Researcher: How does the starting design, a 64-residue minibinder, sit on its target, L-2,4-diaminobutyric acid acetyltransferase from a Syntrophomonadaceae bacterium?

The target is: MTISKSSTGIRLRVPCVEDGAAIWELVKNTRVLDINSPYSYLMFARYFQNTCVAAEDAGKIVGFVSAFRSPAAAEVIFVWQVAVEEAYRRRGLGMAMLTHLLNSQACRGIRFLEITVTPSNQAASSLYRRLAKELGVRCEIYPCFPGWLFPGGKHEDEMMFRIGPLKEMSRKD

The starting design is: MTKAEKRAEAIRSFERIYANVDPDLDPEDALDEALFQLAPAVAALGLSPEDSEATYREIYDEFR

Computed backbone of the complex, before any changes:
Amino acid sequence: MTISKSSTGIRLRVPCVEDGAAIWELVKNTRVLDINSPYSYLMFARYFQNTCVAAEDAGKIVGFVSAFRSPAAAEVIFVWQVAVEEAYRRRGLGMAMLTHLLNSQACRGIRFLEITVTPSNQAASSLYRRLAKELGVRCEIYPCFPGWLFPGGKHEDEMMFRIGPLKEMSRKD
Amino acid sequence: MTKAEKRAEAIRSFERIYANVDPDLDPEDALDEALFQLAPAVAALGLSPEDSEATYREIYDEFR
């Protein structure tokens, strides 16, 4: 995957704890993602860095993926958040970060990528459906966390997108 | 409503949605789009998360 760069400065790397504040600001500014405390982004950078991706352009964090191998299913990587700065959207950066993650050593043996998507987030829905197509695998969609499970009872449903198995795709019939 | 009645209603809702998805979508995308659009109807029926997942898998298997 080649990132389209009008500049040449977008670099994909693991985050470090010094990125935590910038990552928090990036996620806050998306408006559509649940923002976690700044502490959570420090924790991801400290303990899960090898399954996270930071995208940097000229010293600025412009993209972020937080993810971890599921402790309940070792062949599953769960992607918690994918954030792309507004000015960098629709340039393939989200796809590039996810591809970078899946090609990493930390994802050896992963058979499924799982993420939840809210219905109002059409950009995320399109991204994950396209990822599955590019990988030649099924993107299985079903309700995961209905909104009534959240405090206040009015959060959107979180729909599971389960992408895999990350191997040769079954015949289309 | 029983669990079975909720499932049957979810399937009817899916059929209405599926009949109206963009006809230019290829069949795999049309099915996925309809399943994605089904979510509010399933939520309104009050199925458990586990039963909702099972219902989606049954719909996929029938219509794929």
């Amino acid at each position: 995957m080649t990132i389209s760069k009008s500049s040449t400065g977008i670099r994909l790397r693991v985050p470090c704890v010094e990125d935590g504040a910038a990552i928090w600001e990036l996620v806050k500014n998306t408006r559509v993602l649940d923002i976690n405390s700044p502490y959570s982004y420090l924790m991801f950078a400290r303990y899960f860095q090898n399954t996270c991706v930071a995208a940097e352009d000229a010293g600025k964090i412009v993209g972020f993926v937080s993810a971890f191998r599921s402790p309940a299913a070792a062949e599953v990587i769960f992607v918690w958040q994918v954030a792309v700065e507004e000015a960098y959207r629709r340039r393939g950066l989200g796809m590039a970060m996810l591809t970078h993650l899946l090609n990493s050593q930390a994802c050896r043996g992963i058979r499924f990528l799982e993420i939840t998507v809210t219905p109002s987030n059409q950009a995320a829905s399109s991204l994950y459906r396209r990822l599955a197509k590019e990988l030649g695998v099924r993107c299985e969609i079903y309700p995961c966390f209905p909104g009534w499970l959240f405090p206040g009872g009015k959060h959107e449903d979180e729909m599971m997108f389960r992408i895999g198995p990350l191997k040769e795709m079954s015949r289309k019939d | 409503m029983t669990k079975a009645e909720k499932r049957a209603e979810a399937i009817r809702s899916f059929e209405r949605i599926y009949a109206n998805v963009d006809p230019d979508l290829d069949p795999e995308d049309a099915l996925d789009e309809a399943l994605f659009q089904l979510a509010p109807a399933v939520a309104a029926l009050g199925l458990s998360p586990e039963d909702s997942e099972a219902t989606y898998r049954e719909i996929y298997d029938e219509f794929r």

Modeller: The structures and outcomes here are all computed, not measured. The binder's second and third helices lie against the target's strands and a neighbouring helix. Binder F36 rests on target P119, S125, M159 and F161, while binder Y56 covers target I141, Y142, P143 and M159. Around them, binder D29, D32, E33 and R57 form salt bridges with target K133, R138, R129 and E140, respectively.

Researcher: What's the binder swap E53R likely to do to binding?

Modeller: Likely enhance it, so it enters the running best. In helix 3, the glutamate leans on target Y142. Arginine keeps that contact and adds a salt bridge to target E140, which plausibly outweighs being near the positive target R162. Binder R57 also stops packing against E140 and no longer sits close to R162.

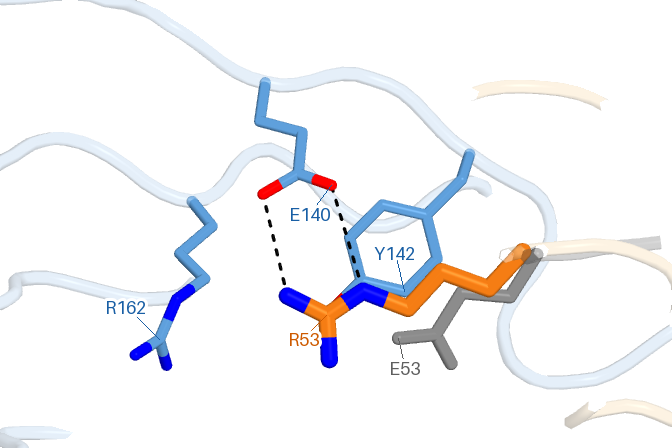
E53R beside target E140, Y142 and R162, with the old side chain gray, the new one orange and target residues blue. These views use one predicted model apiece and draw its polar contacts as dashes; a bond that most other predictions lack is treated as absent in the text.

Researcher: Quick sanity check on F36Y with Y56F: gain, loss, or wash?

Modeller: A predicted loss. In the running best, binder F36 touches target V117, T118, P119, S125, M159 and F161, and binder Y56 lies across the strands. The variant can't be placed reliably. Burying a new hydroxyl at 36 could be costly, but this trial can't separate that from removing one at 56.

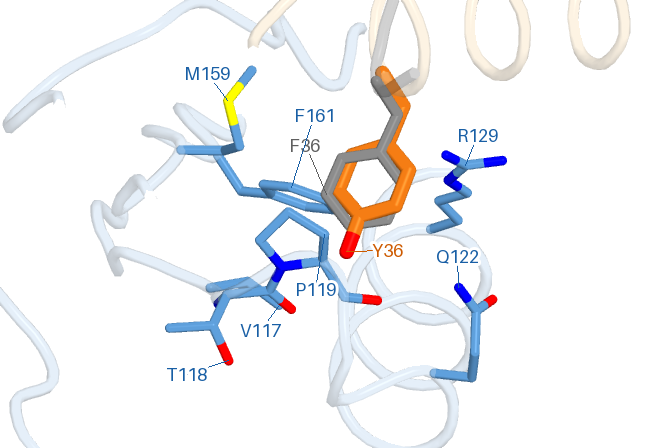
F36Y with target residues including P119, M159 and F161.

Researcher: Is D26L with P40V something I'd regret ordering, binding-wise?

Modeller: Probably; predicted binding gets much worse. Binder D26, in a loop, only grazes target K133, and binder P40, in helix 2, only grazes target D157. Such faint contacts don't explain the drop, and the variant has no dependable pose.

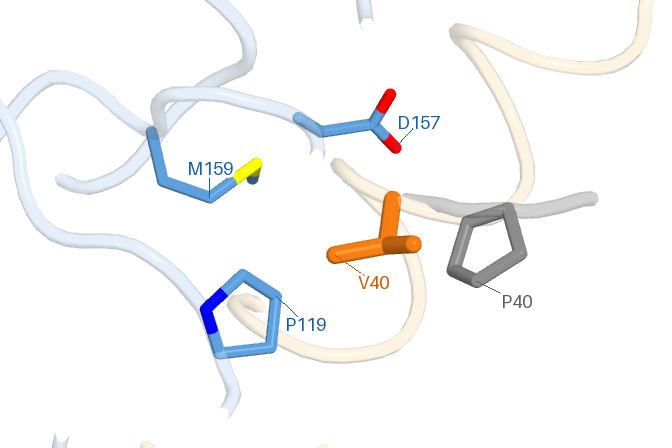
P40V overlaid on the earlier pose, near target P119, D157 and M159.

Researcher: What's R53M likely to do to binding?

Modeller: Likely diminish it sharply. Methionine is long enough to lie on target Y142 but has no charge to pair with target E140. Losing that salt bridge is a reasonable explanation, though the new contacts are uncertain.

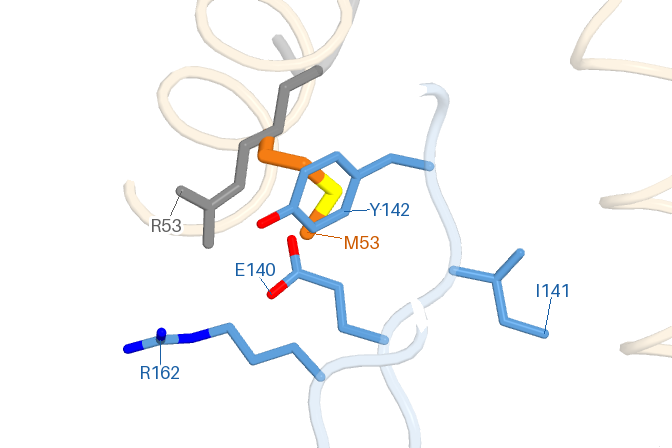
R53M overlaid on the earlier pose, near target E140, Y142 and R162.

Researcher: R53Y with Y60W: gain, loss, or wash?

Modeller: A large predicted loss. Tyrosine also gives up the charge facing target E140, while tryptophan enlarges binder Y60, which rests on target R138 from helix 3. With no trustworthy placement, either swap or both could be responsible.

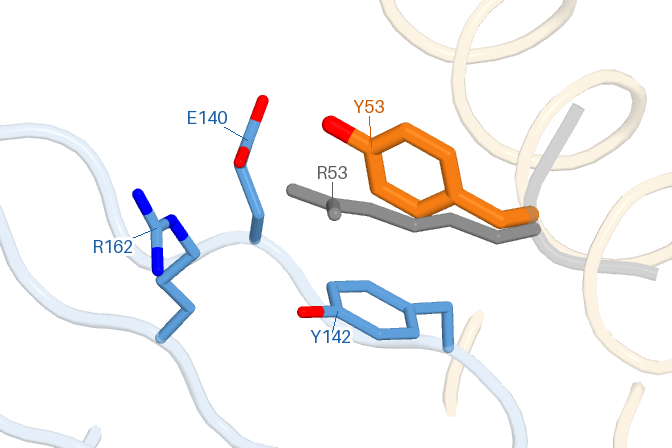
R53Y beside target E140, Y142 and R162.

Researcher: Would I regret ordering A39F with V42W?

Modeller: Probably; modelled binding is far weaker. Both sit in helix 2, where A39 meets target M159 and V42 has no consistent target partner. Big rings might crowd the interface or disturb the binder's own packing, but no settled pose shows which.

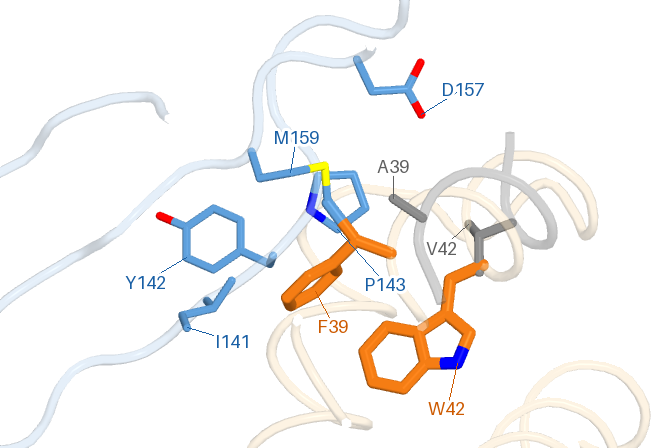
A39F and V42W with target I141, Y142, P143, D157 and M159.

Researcher: What are D32E and R53M together likely to do?

Modeller: Likely weaken binding greatly. Binder D32, in helix 2, lies against target I141, and glutamate lengthens it while keeping the charge. Where the variant sits is unclear. R53M, which removes the bridge to target E140, is already a large loss alone, so this says little about D32E.

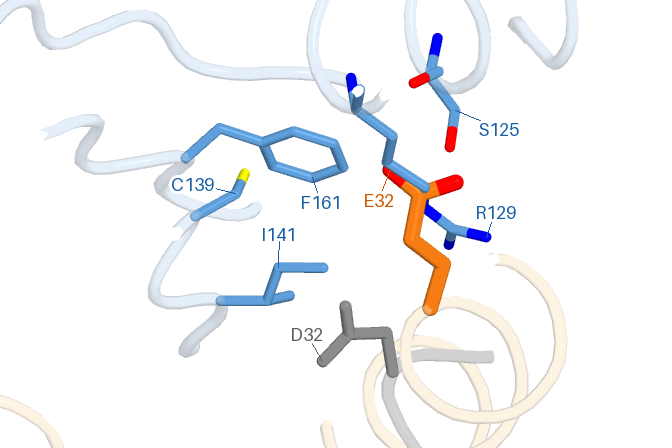
D32E overlaid on the earlier pose, near target R129, C139 and I141.

Researcher: Quick check on D26E with F36N: gain, loss, or wash?

Modeller: A heavy loss, by prediction. The loop swap keeps an acid at a position that just reaches target K133. Asparagine removes the ring resting on target P119, M159 and F161. That seems the likelier cause, but the swaps come together and the resulting pose is unreliable.

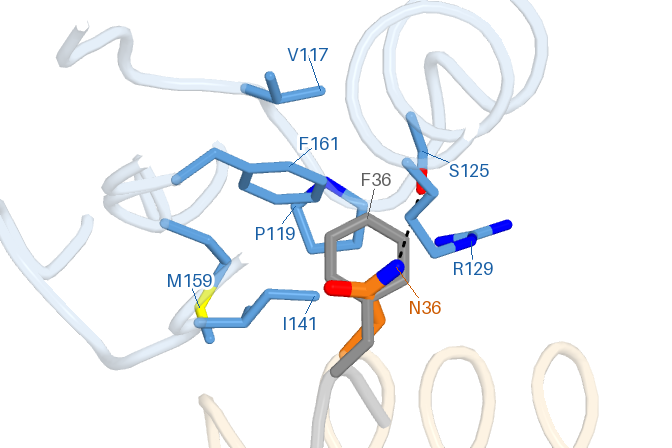
F36N with target residues including P119, S125, M159 and F161.

Researcher: Is A39R something I'd regret ordering?

Modeller: Probably; expected binding falls steeply. A small methyl group against target M159 becomes a long, charged side chain. Target D157 is nearby, but there is no credible pose to support a salt bridge. The position may simply lack room.

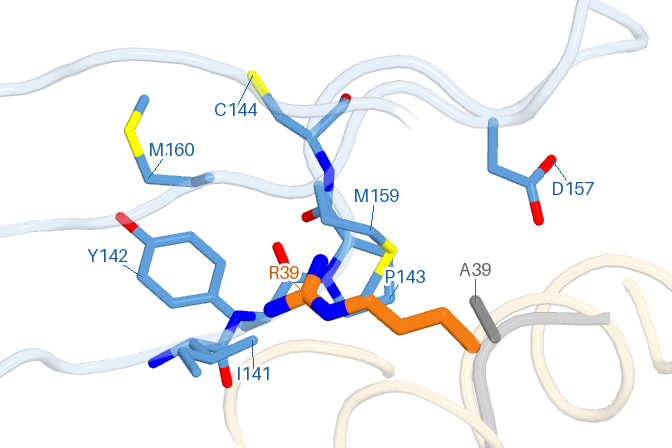
A39R overlaid on the earlier pose, near target P143, D157 and M159.

Researcher: What's F36R likely to do to binding?

Modeller: Likely diminish it severely. Phenylalanine suits the largely nonpolar patch around target P119, M159 and F161, where arginine would presumably shed water without finding a countercharge. Its contacts are unresolved, but this trial does isolate the importance of binder F36.

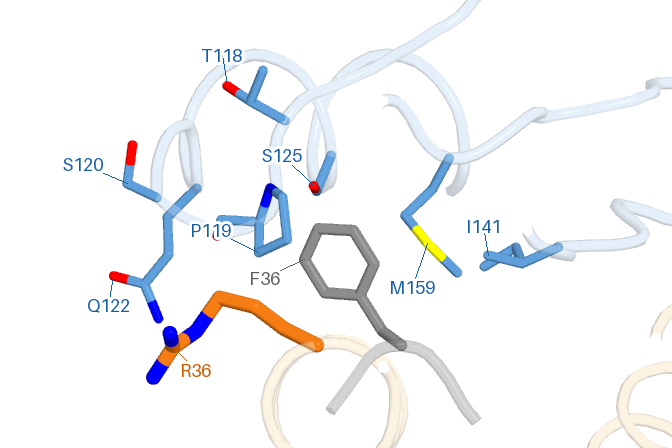
F36R with target residues including P119, S125, I141 and M159.

Researcher: And E33Y: gain, loss, or wash?

Modeller: A computed loss. Binder E33, in helix 2, forms a salt bridge with target R129 that tyrosine can't reproduce. That may be the cost, although the variant's placement is doubtful. The running best still carries only E53R.

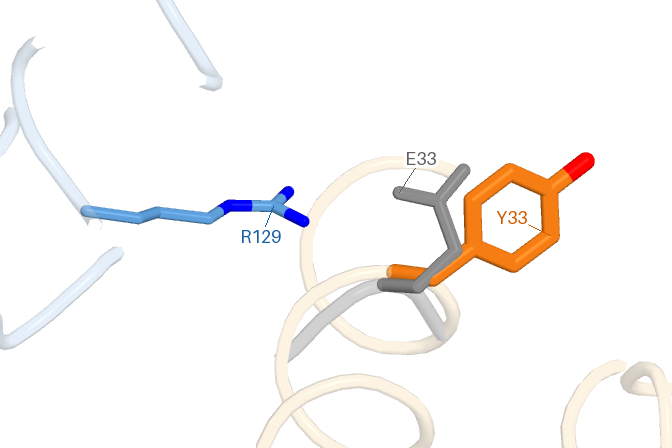
E33Y overlaid on the earlier pose, beside target R129.

Researcher: Would I regret ordering D32V with A43Y?

Modeller: No, predicted binding improves greatly, and both swaps join the running best. Valine keeps the aspartate's contact with target I141 and also presses against target R129. Further along helix 2, A43 hardly reaches target D157, whereas tyrosine lies on target P143 and P146. Valine suits a nonpolar neighbour and aromatic rings pack well on prolines, so either could help; neither is tested alone.

The surrounding contacts shift too. Binder E28 now bridges to target R129 and K133, and binder D29 switches from K133 to R129. Binder E33 loses its bridge to R129, and binder S52 leaves target P143.

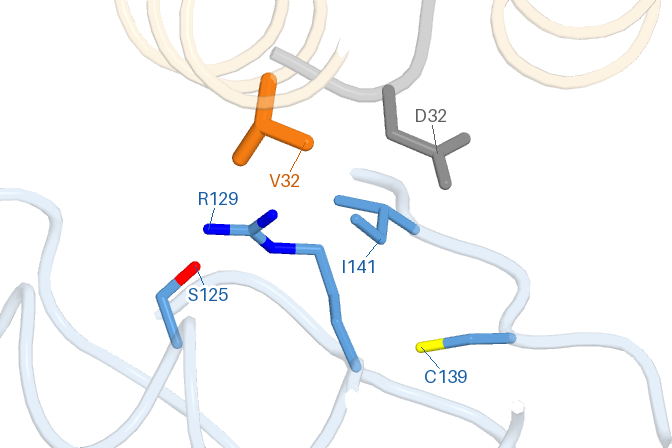
D32V beside target S125, R129, C139 and I141.

Researcher: What's Y60Q likely to do to binding?

Modeller: Likely enhance it, and it is carried forward. In the running best, the tyrosine only brushes target R138. Glutamine hydrogen-bonds to the backbone of target C139 and I141 and packs against I141. Its amide can both donate and accept hydrogen bonds, which probably suits this exposed stretch of strand.

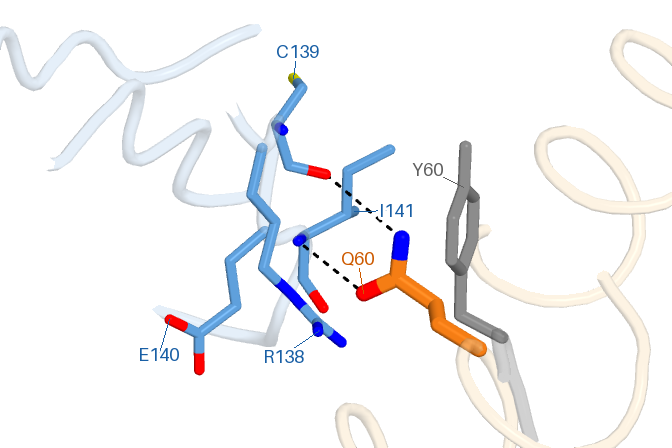
Y60Q beside target R138, C139, E140 and I141.

Researcher: Sanity check on A39I: gain, loss, or wash?

Modeller: A predicted loss, so alanine stays. Isoleucine keeps target M159 and adds target D157, and binder L35 reaches target I141. However, binder Y43 comes off target P143. The added bulk may upset a better fit nearby, consistent with the other large replacements at 39.

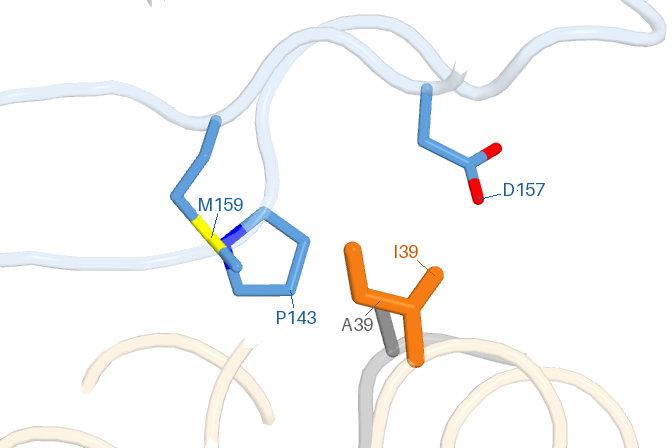
A39I beside target P143, D157 and M159.

Researcher: Is E28D something I'd regret ordering?

Modeller: Not really; predicted binding is about the same, and the running best keeps E28. From helix 2, glutamate bridges to target R129 and K133, while the shorter aspartate scarcely reaches them. Those bridges may add little, or a nearby negative charge may be enough.

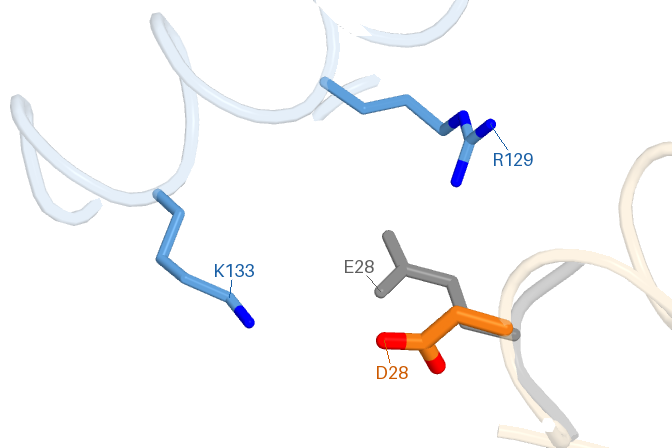
E28D beside target R129 and K133.

Researcher: What's R53Y alone likely to do?

Modeller: Likely diminish binding, so arginine stays. Tyrosine still lies against target E140 and Y142, but a hydrogen bond replaces the salt bridge to E140. Binder Y56 also loses target I141, and binder Q60 loses its bond to the target C139 backbone. Along with the methionine result, this suggests that positive charge matters here.

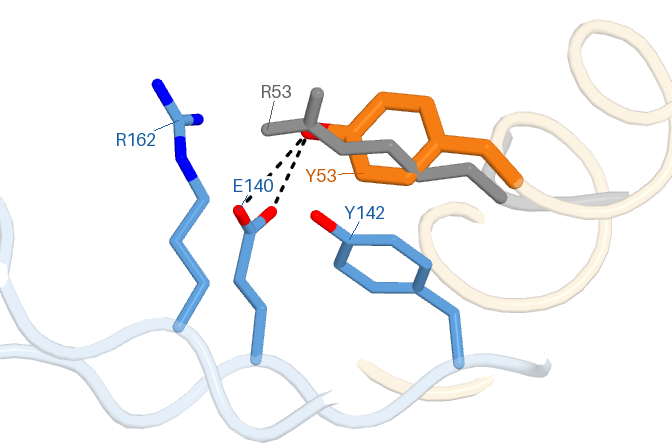
R53Y with target E140, Y142 and R162.

Researcher: Which design comes out best overall?

Modeller: The one carrying D32V, A43Y, E53R and Y60Q. It is predicted to bind far better than the start, and its interface is modelled with confidence.

Its sequence is: MTKAEKRAEAIRSFERIYANVDPDLDPEDALVEALFQLAPAVYALGLSPEDSRATYREIQDEFR

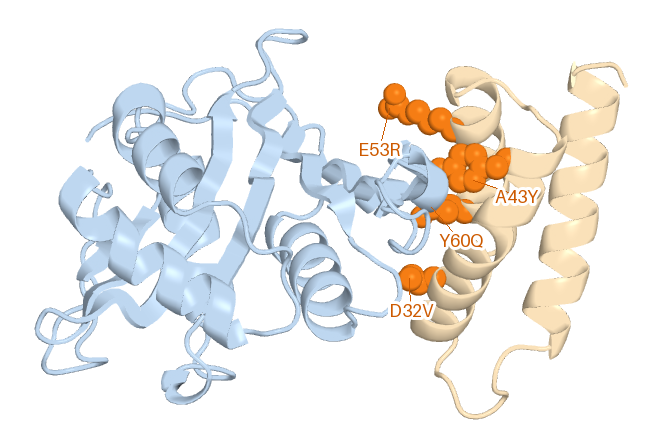
The whole final complex, with the target pale blue, the binder pale orange and side chains that differ from the start as orange spheres.

Researcher: So what does this target want from a binder?

Modeller: The predictions favor a nonpolar centre: binder F36 on target P119, M159 and F161, a small alanine at 39 against M159, and binder Y56 across target I141 to P143, though Y56 is never varied alone. As a pair, they favor valine at 32 against target I141 and tyrosine at 43 over target P143 and P146.

Around that centre, they favor arginine at 53 for target E140 and glutamine at 60 for the strand backbone. Binder acids face target R129 and K133, with either length tolerated at 28. The things to avoid are polar or charged replacements at 36, extra bulk at 39, and uncharged replacements for the arginine at 53.